# Side-chain swaps in an antibody Fv against bacterial arsenate reductase

Target, a bacterial arsenate reductase or one domain of it: MLTVYGISNCDTIKKTLNWLKSNQMEFLFHDYKKQGVSRETIENWLSQTDWTTLVNKAGTTFKALSDEQKAAIVDSQSALELMLEKPSLIKRPVIENSGKIVKIGWKPEGL

Starting Fv, each chain numbered sequentially (H: heavy, L: light; target residues carry no prefix): VH: EVQLQQSGPELVKPGASVKVSCKASGYTINDSVIYWVKQNHGESLEWIAYILPPFDKSFYNQKFQGKATVTLDKSSSTAFMHLNSLTSEDSAVYYCARGKDPLDFWGQGTLVTVSA VL: QAVVTQESALTTSPGETVTLTCRSSTGAVMESNGVNWVQEKPDHLFSGLIGVSGKRAPGVPARFSGSLTGDKAVLTITGAQTEDEAIYFCALVYKNHRVFGGGTKLTVL

Computed backbone of the complex, before any changes:
């Protein structure tokens, strides 16, 4: 089962979901903003990839962090706590298949 | 025009391997799922695997796990299917197909014959 | 595990309307099953006919239509022609698995 994590009003997410639909792929959508994200979910991702791959340093949420907050993110545990507090810091989409990461931070081409 | 051009027929011995190619043209390869299908004895069809090009991921029918490996070379717009440890039961025609609105365009098929 | 069932053979005449059916062992065929109809003409020439929501593939004549009727998917050929003699497969999707029916051999006499 494919699960797409992101924010529903994001243009990249809309394009991602439309690509899956146009290819008749069954999926679940998880909206970070409406549903948050559980500690268990982020811990599962951190077991598969480095925290620097998950955190969106180019986004407005990261840029709005204080210098103290930015300096506090030094390992997976500190990144975990910040992503729990501010899910918009997580790259989007995160796509998993039955708990295994398929893709992080994808922009659909030609759509 | 959309085309899927497959490699030619293969005649091989039991235990050998084959690699079937499928060159896509006439569309952007990232736009569609690519399916691999087996036609048994010229009649029944079984899907083998599919490739999600934007994600660089392939998914397999459990029946073909360990038998088939599918890959995609985006620079040449060519999908590949590798079949290993061939037996007479693997003798079939193999197709690639585009799954944009599933299975709309098919390759011409590749006959694989496994003969002692 | 799902089995997709089609008539093994049907015979029709030019100008007649013929209906091919596609049934699922898991229950009624739903739009979410992503119904697809594929034609195999002689010499292993496969092409798509009808995709999701009954959409015809490019170049497919208007006499071909697809629908969901009762428990099953249906391919209708309105005014069959001799060139429609072929094998017709349906394919259904179950949790991203594709399952083909056994195919219907249509003879047009």
């Amino acid at each position: 089962m494919l699960t797409v994590y992101g924010i529903s009003n994001c243009d990249t997410i809309k394009k991602t979901l439309n690509w899956l639909k146009s290819n008749q792929m069954e999926f679940l959508f998880h909206d970070y903003k409406k549903q948050g994200v559980s500690r268990e979910t982020i811990e599962n991702w951190l077991s598969q990839t480095d925290w620097t791959t998950l955190v969106n340093k180019a986004g407005t949420t990261f840029k709005a962090l204080s210098d103290e907050q930015k300096a506090a993110i030094v390992d997976s545990q500190s990144a975990l706590e910040l992503m729990l507090e501010k899910p918009s810091l997580i790259k989007r989409p995160v796509i998993e298949n039955s708990g295994k990461i398929v893709k992080i931070g994808w922009k659909p081409e030609g759509l | 025009e959309v085309q899927l051009q497959q490699s030619g027929p293969e005649l091989v011995k039991p235990g050998a391997s084959v690699k079937v190619s499928c060159k896509a043209s006439g569309y952007t390869i990232n736009d569609s799922v690519i399916y691999w299908v087996k036609q048994n004895h010229g009649e029944s069809l079984e899907w083998i695997a599919y490739i999600l090009p934007p994600f660089d991921k392939s998914f397999y029918n459990q029946k073909f796990q360990g038998k088939a490996t599918v890959t995609l070379d985006k620079s040449s717009s060519t999908a590949f299917m590798h079949l290993n440890s061939l037996t007479s039961e693997d003798s079939a025609v193999y197709y690639c197909a585009r799954g944009k609105d599933p299975l709309d365009f098919w390759g011409q098929g590749t006959l694989v014959t496994v003969s002692a | 595990q799902a089995v997709v069932t089609q008539e093994s053979a049907l015979t029709t005449s030019p100008g007649e309307t013929v209906t091919l059916t596609c049934r699922s062992s898991t229950g009624a065929v739903m739009e979410s099953n992503g119904v697809n109809w594929v034609q195999e003409k002689p010499d292993h020439l496969f092409s798509g006919l009808i995709g999701v929501s009954g959409k015809r593939a490019p170049g497919v004549p208007a006499r071909f239509s697809g629908s969901l009727t009762g428990d099953k998917a249906v391919l209708t050929i309105t005014g069959a022609q001799t060139e429609d003699e072929a094998i017709y497969f349906c394919a259904l999707v179950y949790k991203n698995h594709r399952v083909f029916g056994g195919g219907t051999k249509l003879t047009v006499l």

All structures and binding outcomes described here were computed, and none was measured.

## H:S32->L and H:Y35->L

The first trial placed two leucines in CDR-H1, where H:S32 had grazed W19 and N23, and H:Y35 had grazed N23. The variant ranked far below the starting design, which remained the current lead. No reliable complex could be modelled. Both swaps removed a hydroxyl group near the polar N23, and the first added bulk, so either could have disturbed the loop.

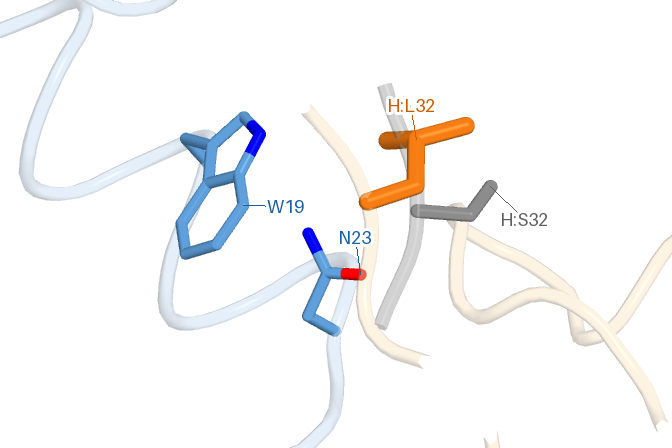
H:S32->L near W19 and N23, with the old side chain gray, the new one orange and target residues blue. Only one of the repeated predictions is pictured each time, with dashes for its possible hydrogen bonds; the discussion ignores those that don't recur across predictions.

## H:Y50->W and H:P54->E

In CDR-H2, H:Y50 lay against M25, while H:P54 rested on W19 and W106. With tryptophan and glutamate in their places, predicted binding was greatly reduced, and the binder's position became uncertain. Tryptophan may have been too large beside M25, or glutamate may have put a charge where a rigid, nonpolar ring had suited two aromatic side chains.

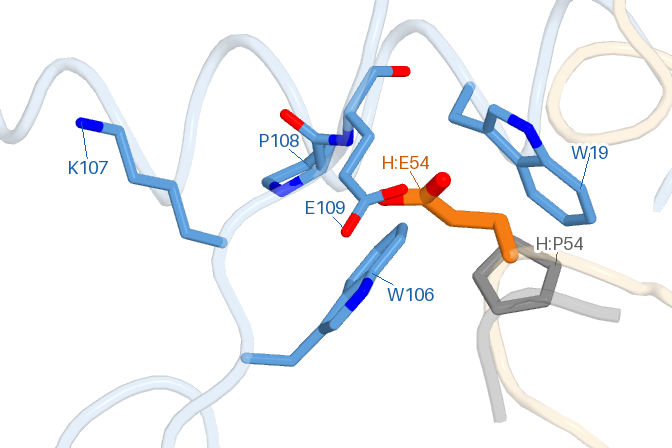
H:P54->E superimposed on the earlier pose, with W19, W106, K107, P108 and E109.

## L:G34->D

This swap gave an acidic side chain to a CDR-L1 glycine that had only brushed Q24. The calculation strongly disfavored it and found no dependable binding arrangement. Since the swap stood alone, the position itself was evidently sensitive, perhaps because it lacked room for aspartate or needed glycine's backbone freedom.

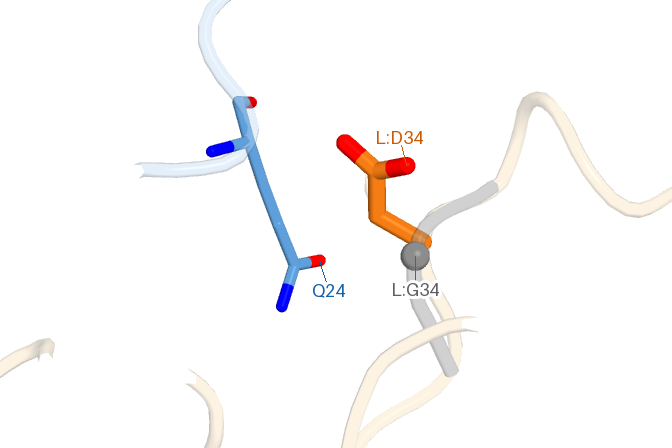
L:G34->D superimposed on the earlier pose, beside Q24.

## H:F59->W and H:G99->S

Both swaps enlarged a residue: H:F59 in CDR-H2 had leaned on N97, and H:G99 in CDR-H3 had made marginal contact with N23. The pair ranked much worse. With no trustworthy model of the complex, crowding at either site was only a possible explanation.

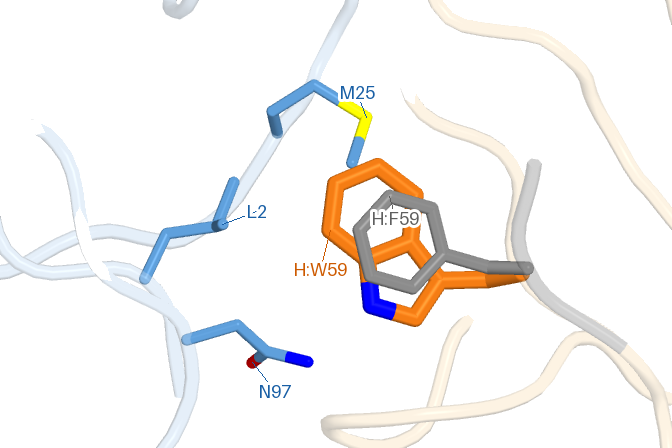
H:F59->W superimposed on the earlier pose, with L2, M25 and N97.

## H:K100->P

H:K100, in CDR-H3, had lightly touched S22 and N23 at the end of a target helix. Replacing it with proline sharply reduced predicted binding and left the docking unresolved. Proline restricts the backbone and lacks an amide hydrogen, so it may have distorted the loop, although loss of the lysine side chain could also have mattered.

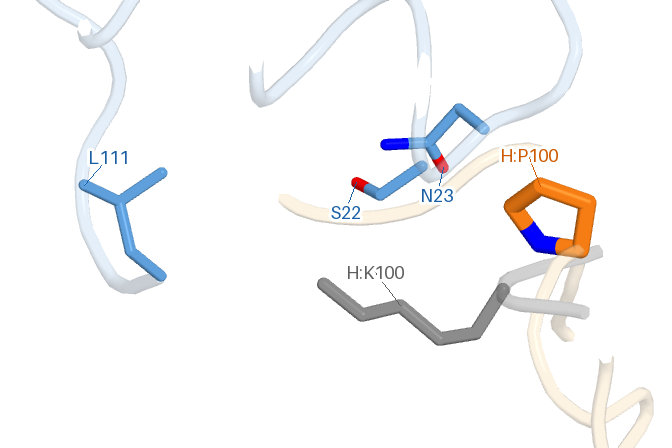
H:K100->P with S22, N23 and L111.

## H:L103->F and L:S32->K

Neither H:L103 in CDR-H3 nor L:S32 in CDR-L1 had touched the target consistently. With phenylalanine and lysine installed, the design ranked far higher and became the current lead, carrying both swaps forward.

The new side chains made no persistent target contact either, but H:D31 gained a backbone hydrogen bond to W19. Direct contacts therefore explained little of the gain. Better support of the binding loops was one possibility, and the two contributions could not be separated.

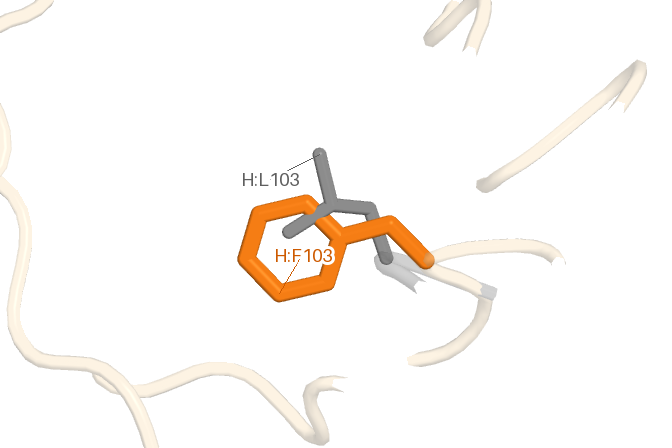
H:L103->F, with no target residue near enough to be drawn.

## H:F55->W

In the current lead, H:F55 of CDR-H2 sat among T16, W19, I95, K103 and W106. Predicted binding was essentially unchanged with tryptophan, so phenylalanine was retained.

The larger ring kept these neighbors and reached L20. However, the salt bridge between H:D56 and K103 disappeared, as did the backbone hydrogen bonds from H:D31 to W19 and from H:K100 to Q24. This largely hydrophobic patch seemed to accept either ring, with the extra packing perhaps offset by the polar losses.

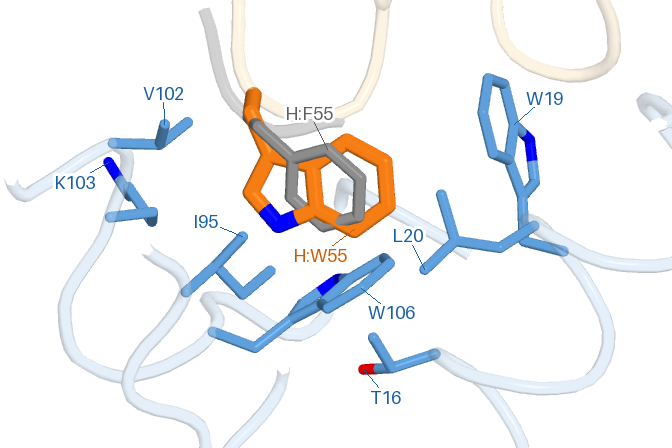
H:F55->W among T16, W19, L20, I95, V102, K103 and W106.

## H:F55->W and L:N36->Q

The same aromatic swap, in the patch around W19 and I95, was combined with a longer amide at L:N36, a CDR-L1 residue hydrogen-bonded to Q24. This variant ranked lower than the current lead.

The glutamine no longer engaged the target steadily. H:W55 and H:P54 both lost W106 and the H:D56 salt bridge to K103 broke, although H:D101 gained a main-chain hydrogen bond with S22. Because tryptophan alone had been neutral, the glutamine probably caused the decline, at least in this combination; its extra methylene may have misplaced the amide.

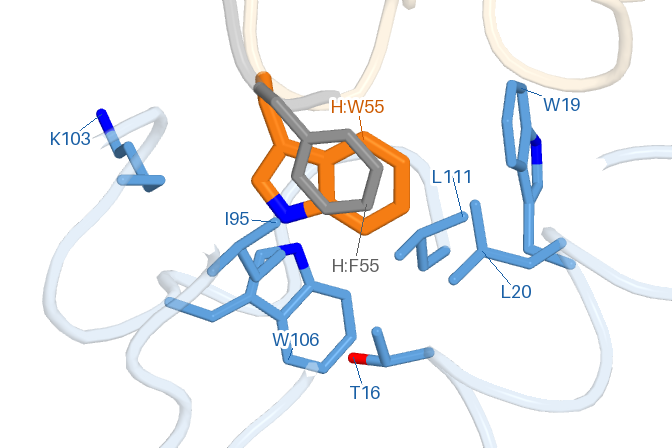
H:F55->W with T16, W19, L20, I95, K103, W106 and L111.

## H:Y50->L and L:N96->V

Two neighbors of M25 became aliphatic. H:Y50 had rested against it, while L:N96 in CDR-L3 had contacted M25 and E26 and hydrogen-bonded to the E26 backbone. The modelled interface deteriorated.

Leucine still met M25, but valine only skimmed it and had no side-chain group for the hydrogen bond. H:F59 now reached L2, L:K95 lay against E26, and L:R98 bonded to the N23 backbone. Meanwhile, H:D31 lost its bond to N23, and H:K100 and H:D101 lost their interactions with Q24. Removal of the asparagine's polar anchor was a plausible cause, though neither swap was isolated.

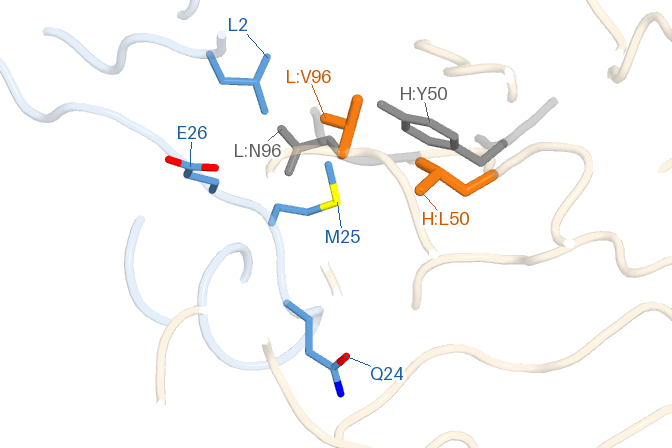
L:N96->V and H:Y50->L with L2, Q24, M25 and E26.

## H:P53->N and L:N96->E

H:P53 in CDR-H2 had lain against W19, and L:N96 had contacted M25 and bonded to the E26 backbone. Asparagine and glutamate at these positions were heavily disfavored by the calculation, which gave no credible placement of the binder. Losing proline may have loosened CDR-H2, while the new carboxylate may have been repelled by E26.

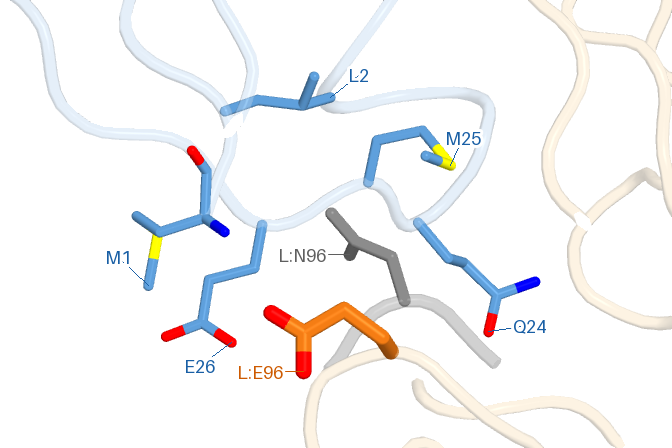
L:N96->E superimposed on the earlier pose, with M1, L2, Q24, M25 and E26.

## H:N30->Q and H:K100->R

These conservative swaps lengthened two residues involved in backbone hydrogen bonds, H:N30 of CDR-H1 with W19 and H:K100 with Q24. The design ranked far worse.

Arginine preserved the bond to Q24, and H:F55 gained contact with V102, but H:Q30 made only glancing contact with W19. The lost bond may have contributed, although the contacts did not readily account for so large a decline.

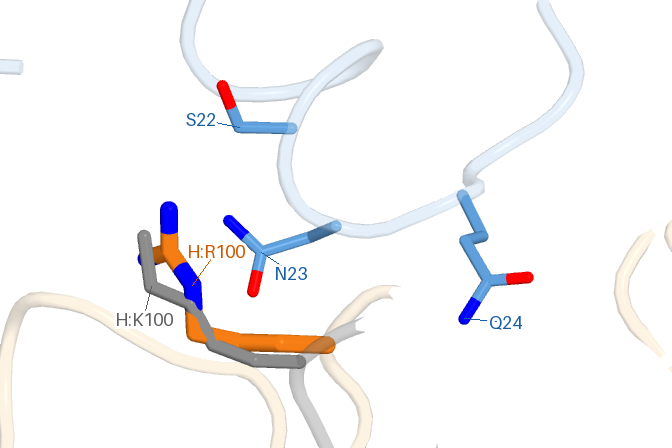
H:K100->R with S22, N23 and Q24.

## H:Y50->Q and H:L52->R

Polar side chains replaced H:Y50, which covered M25, and H:L52, which spanned W19 and M25. Predicted binding fell steeply, and no convincing complex emerged. These CDR-H2 positions faced a nonpolar surface, where burying an amide or a charged group would probably have been costly.

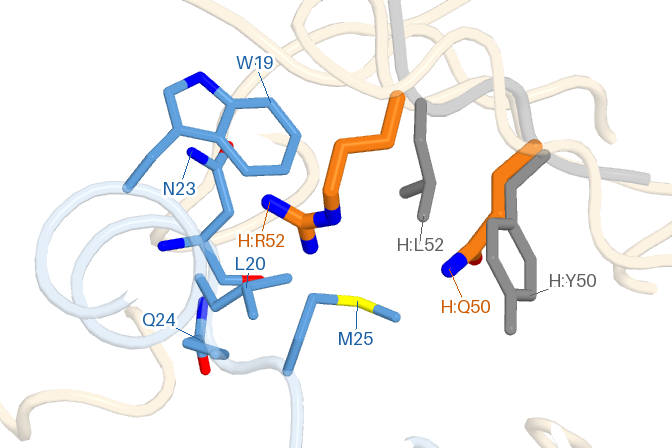
H:L52->R and H:Y50->Q superimposed on the earlier pose, with W19, L20, N23, Q24 and M25.

## H:N30->T and H:L52->F

Threonine replaced H:N30, with its backbone hydrogen bond to W19, and phenylalanine replaced H:L52, which lay against W19 and M25. The result ranked much lower, without a well-defined binding mode. Phenylalanine kept the nonpolar character but may have been the wrong shape, or the branched threonine may have shifted CDR-H1.

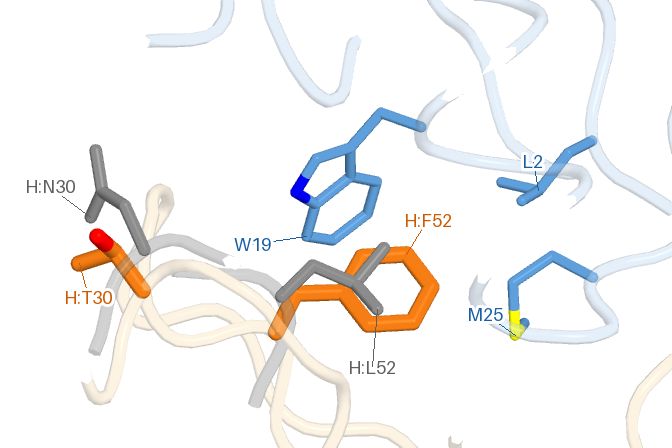
H:L52->F and H:N30->T with L2, W19 and M25.

## H:P54->E and L:N96->Q

In the current lead, H:P54 contacted W19 and W106 and made a backbone hydrogen bond to the latter; L:N96 held M25 and E26. Their replacement by glutamate and glutamine greatly reduced predicted binding, and the complex could not be modelled with confidence.

Both variants containing H:E54 had now fared poorly, as had all three replacing L:N96. This suggested a preference for proline and a short amide, although each of those trials included a second swap.

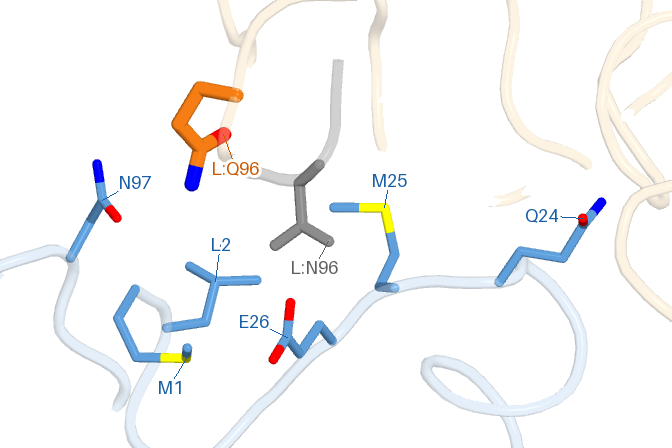
L:N96->Q superimposed on the earlier pose, with M1, L2, Q24, M25, E26 and N97.

## H:V33->Y and H:G99->N

H:V33 in CDR-H1 had nestled against W19 and N23, with a backbone hydrogen bond to N23, while H:G99 had just reached N23 and Q24. Tyrosine and asparagine at these sites ranked far below the current lead and yielded no reliable docking. Space around N23 was probably limited, consistent with the earlier paired trial that enlarged H:G99.

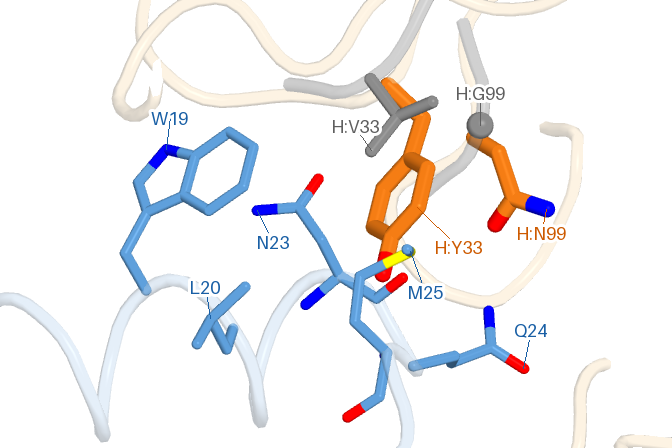
H:V33->Y and H:G99->N superimposed on the earlier pose, with W19, L20, N23, Q24 and M25.

## H:K57->N

H:K57 in CDR-H2 had lain against V102 on a target strand. Asparagine improved predicted binding, and this variant became the current lead.

The new side chain kept the V102 contact and added a hydrogen bond to its backbone, although H:K100 and L:N36 lost their bonds to Q24. A short amide probably matched the strand's exposed peptide group better than a flexible lysine did.

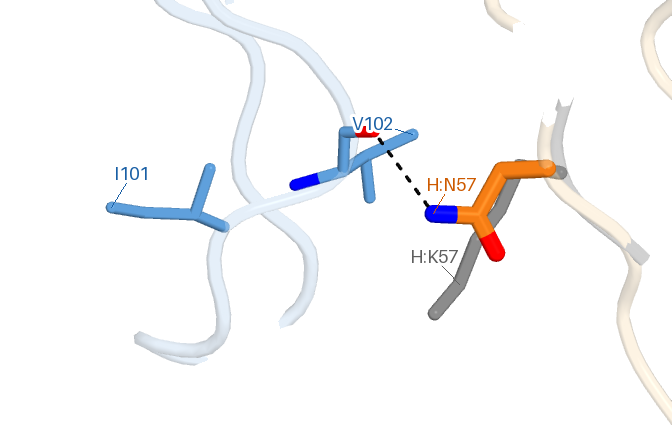
H:K57->N beside I101 and V102.

## The resulting design

The best design overall carried H:L103->F, L:S32->K and H:K57->N. It ranked far above the start, and its interface was predicted with moderate confidence.

Its sequence was: VH: EVQLQQSGPELVKPGASVKVSCKASGYTINDSVIYWVKQNHGESLEWIAYILPPFDNSFYNQKFQGKATVTLDKSSSTAFMHLNSLTSEDSAVYYCARGKDPFDFWGQGTLVTVSA VL: QAVVTQESALTTSPGETVTLTCRSSTGAVMEKNGVNWVQEKPDHLFSGLIGVSGKRAPGVPARFSGSLTGDKAVLTITGAQTEDEAIYFCALVYKNHRVFGGGTKLTVL

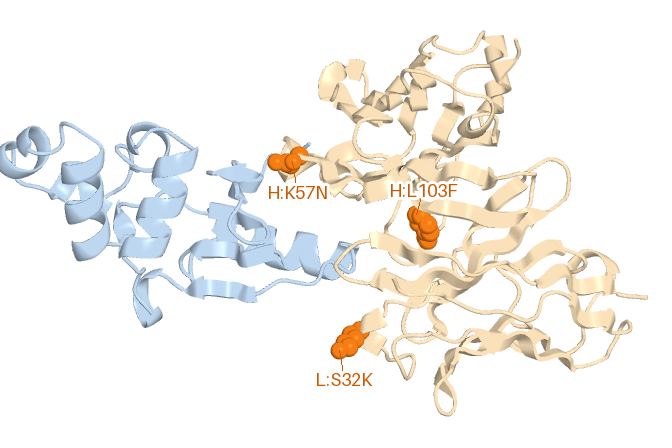
The final complex, with the target pale blue, the binder pale orange and side chains differing from the start as orange spheres.

## What the target asked of a binder

The predictions favored nonpolar CDR-H2 side chains over the patch around W19 and W106: leucine at H:52, prolines at H:53 and H:54, and an aromatic ring at H:55 reaching T16, L20 and I95. Tryptophan offered no advantage over phenylalanine there. H:Y50 covered M25, H:F59 met N97 and V102, and H:N30, H:D31 and the compact H:V33 made backbone hydrogen bonds with W19 and N23.

Around this core, the models favored short polar side chains, notably H:N57 for the V102 backbone and, less certainly, L:N96 for the E26 backbone and asparagine at L:36. H:D56 paired with K103, while H:D101 and L:V52 engaged Q24. The largest gain came from H:F103 and L:K32 together, neither of which steadily touched the target.

The calculation disfavored aspartate at L:34 and proline at H:100. Paired swaps also argued, more tentatively, against charges facing W19 and M25, an acid beside E26, added bulk around N23, and replacing H:N30 or the CDR-H2 prolines.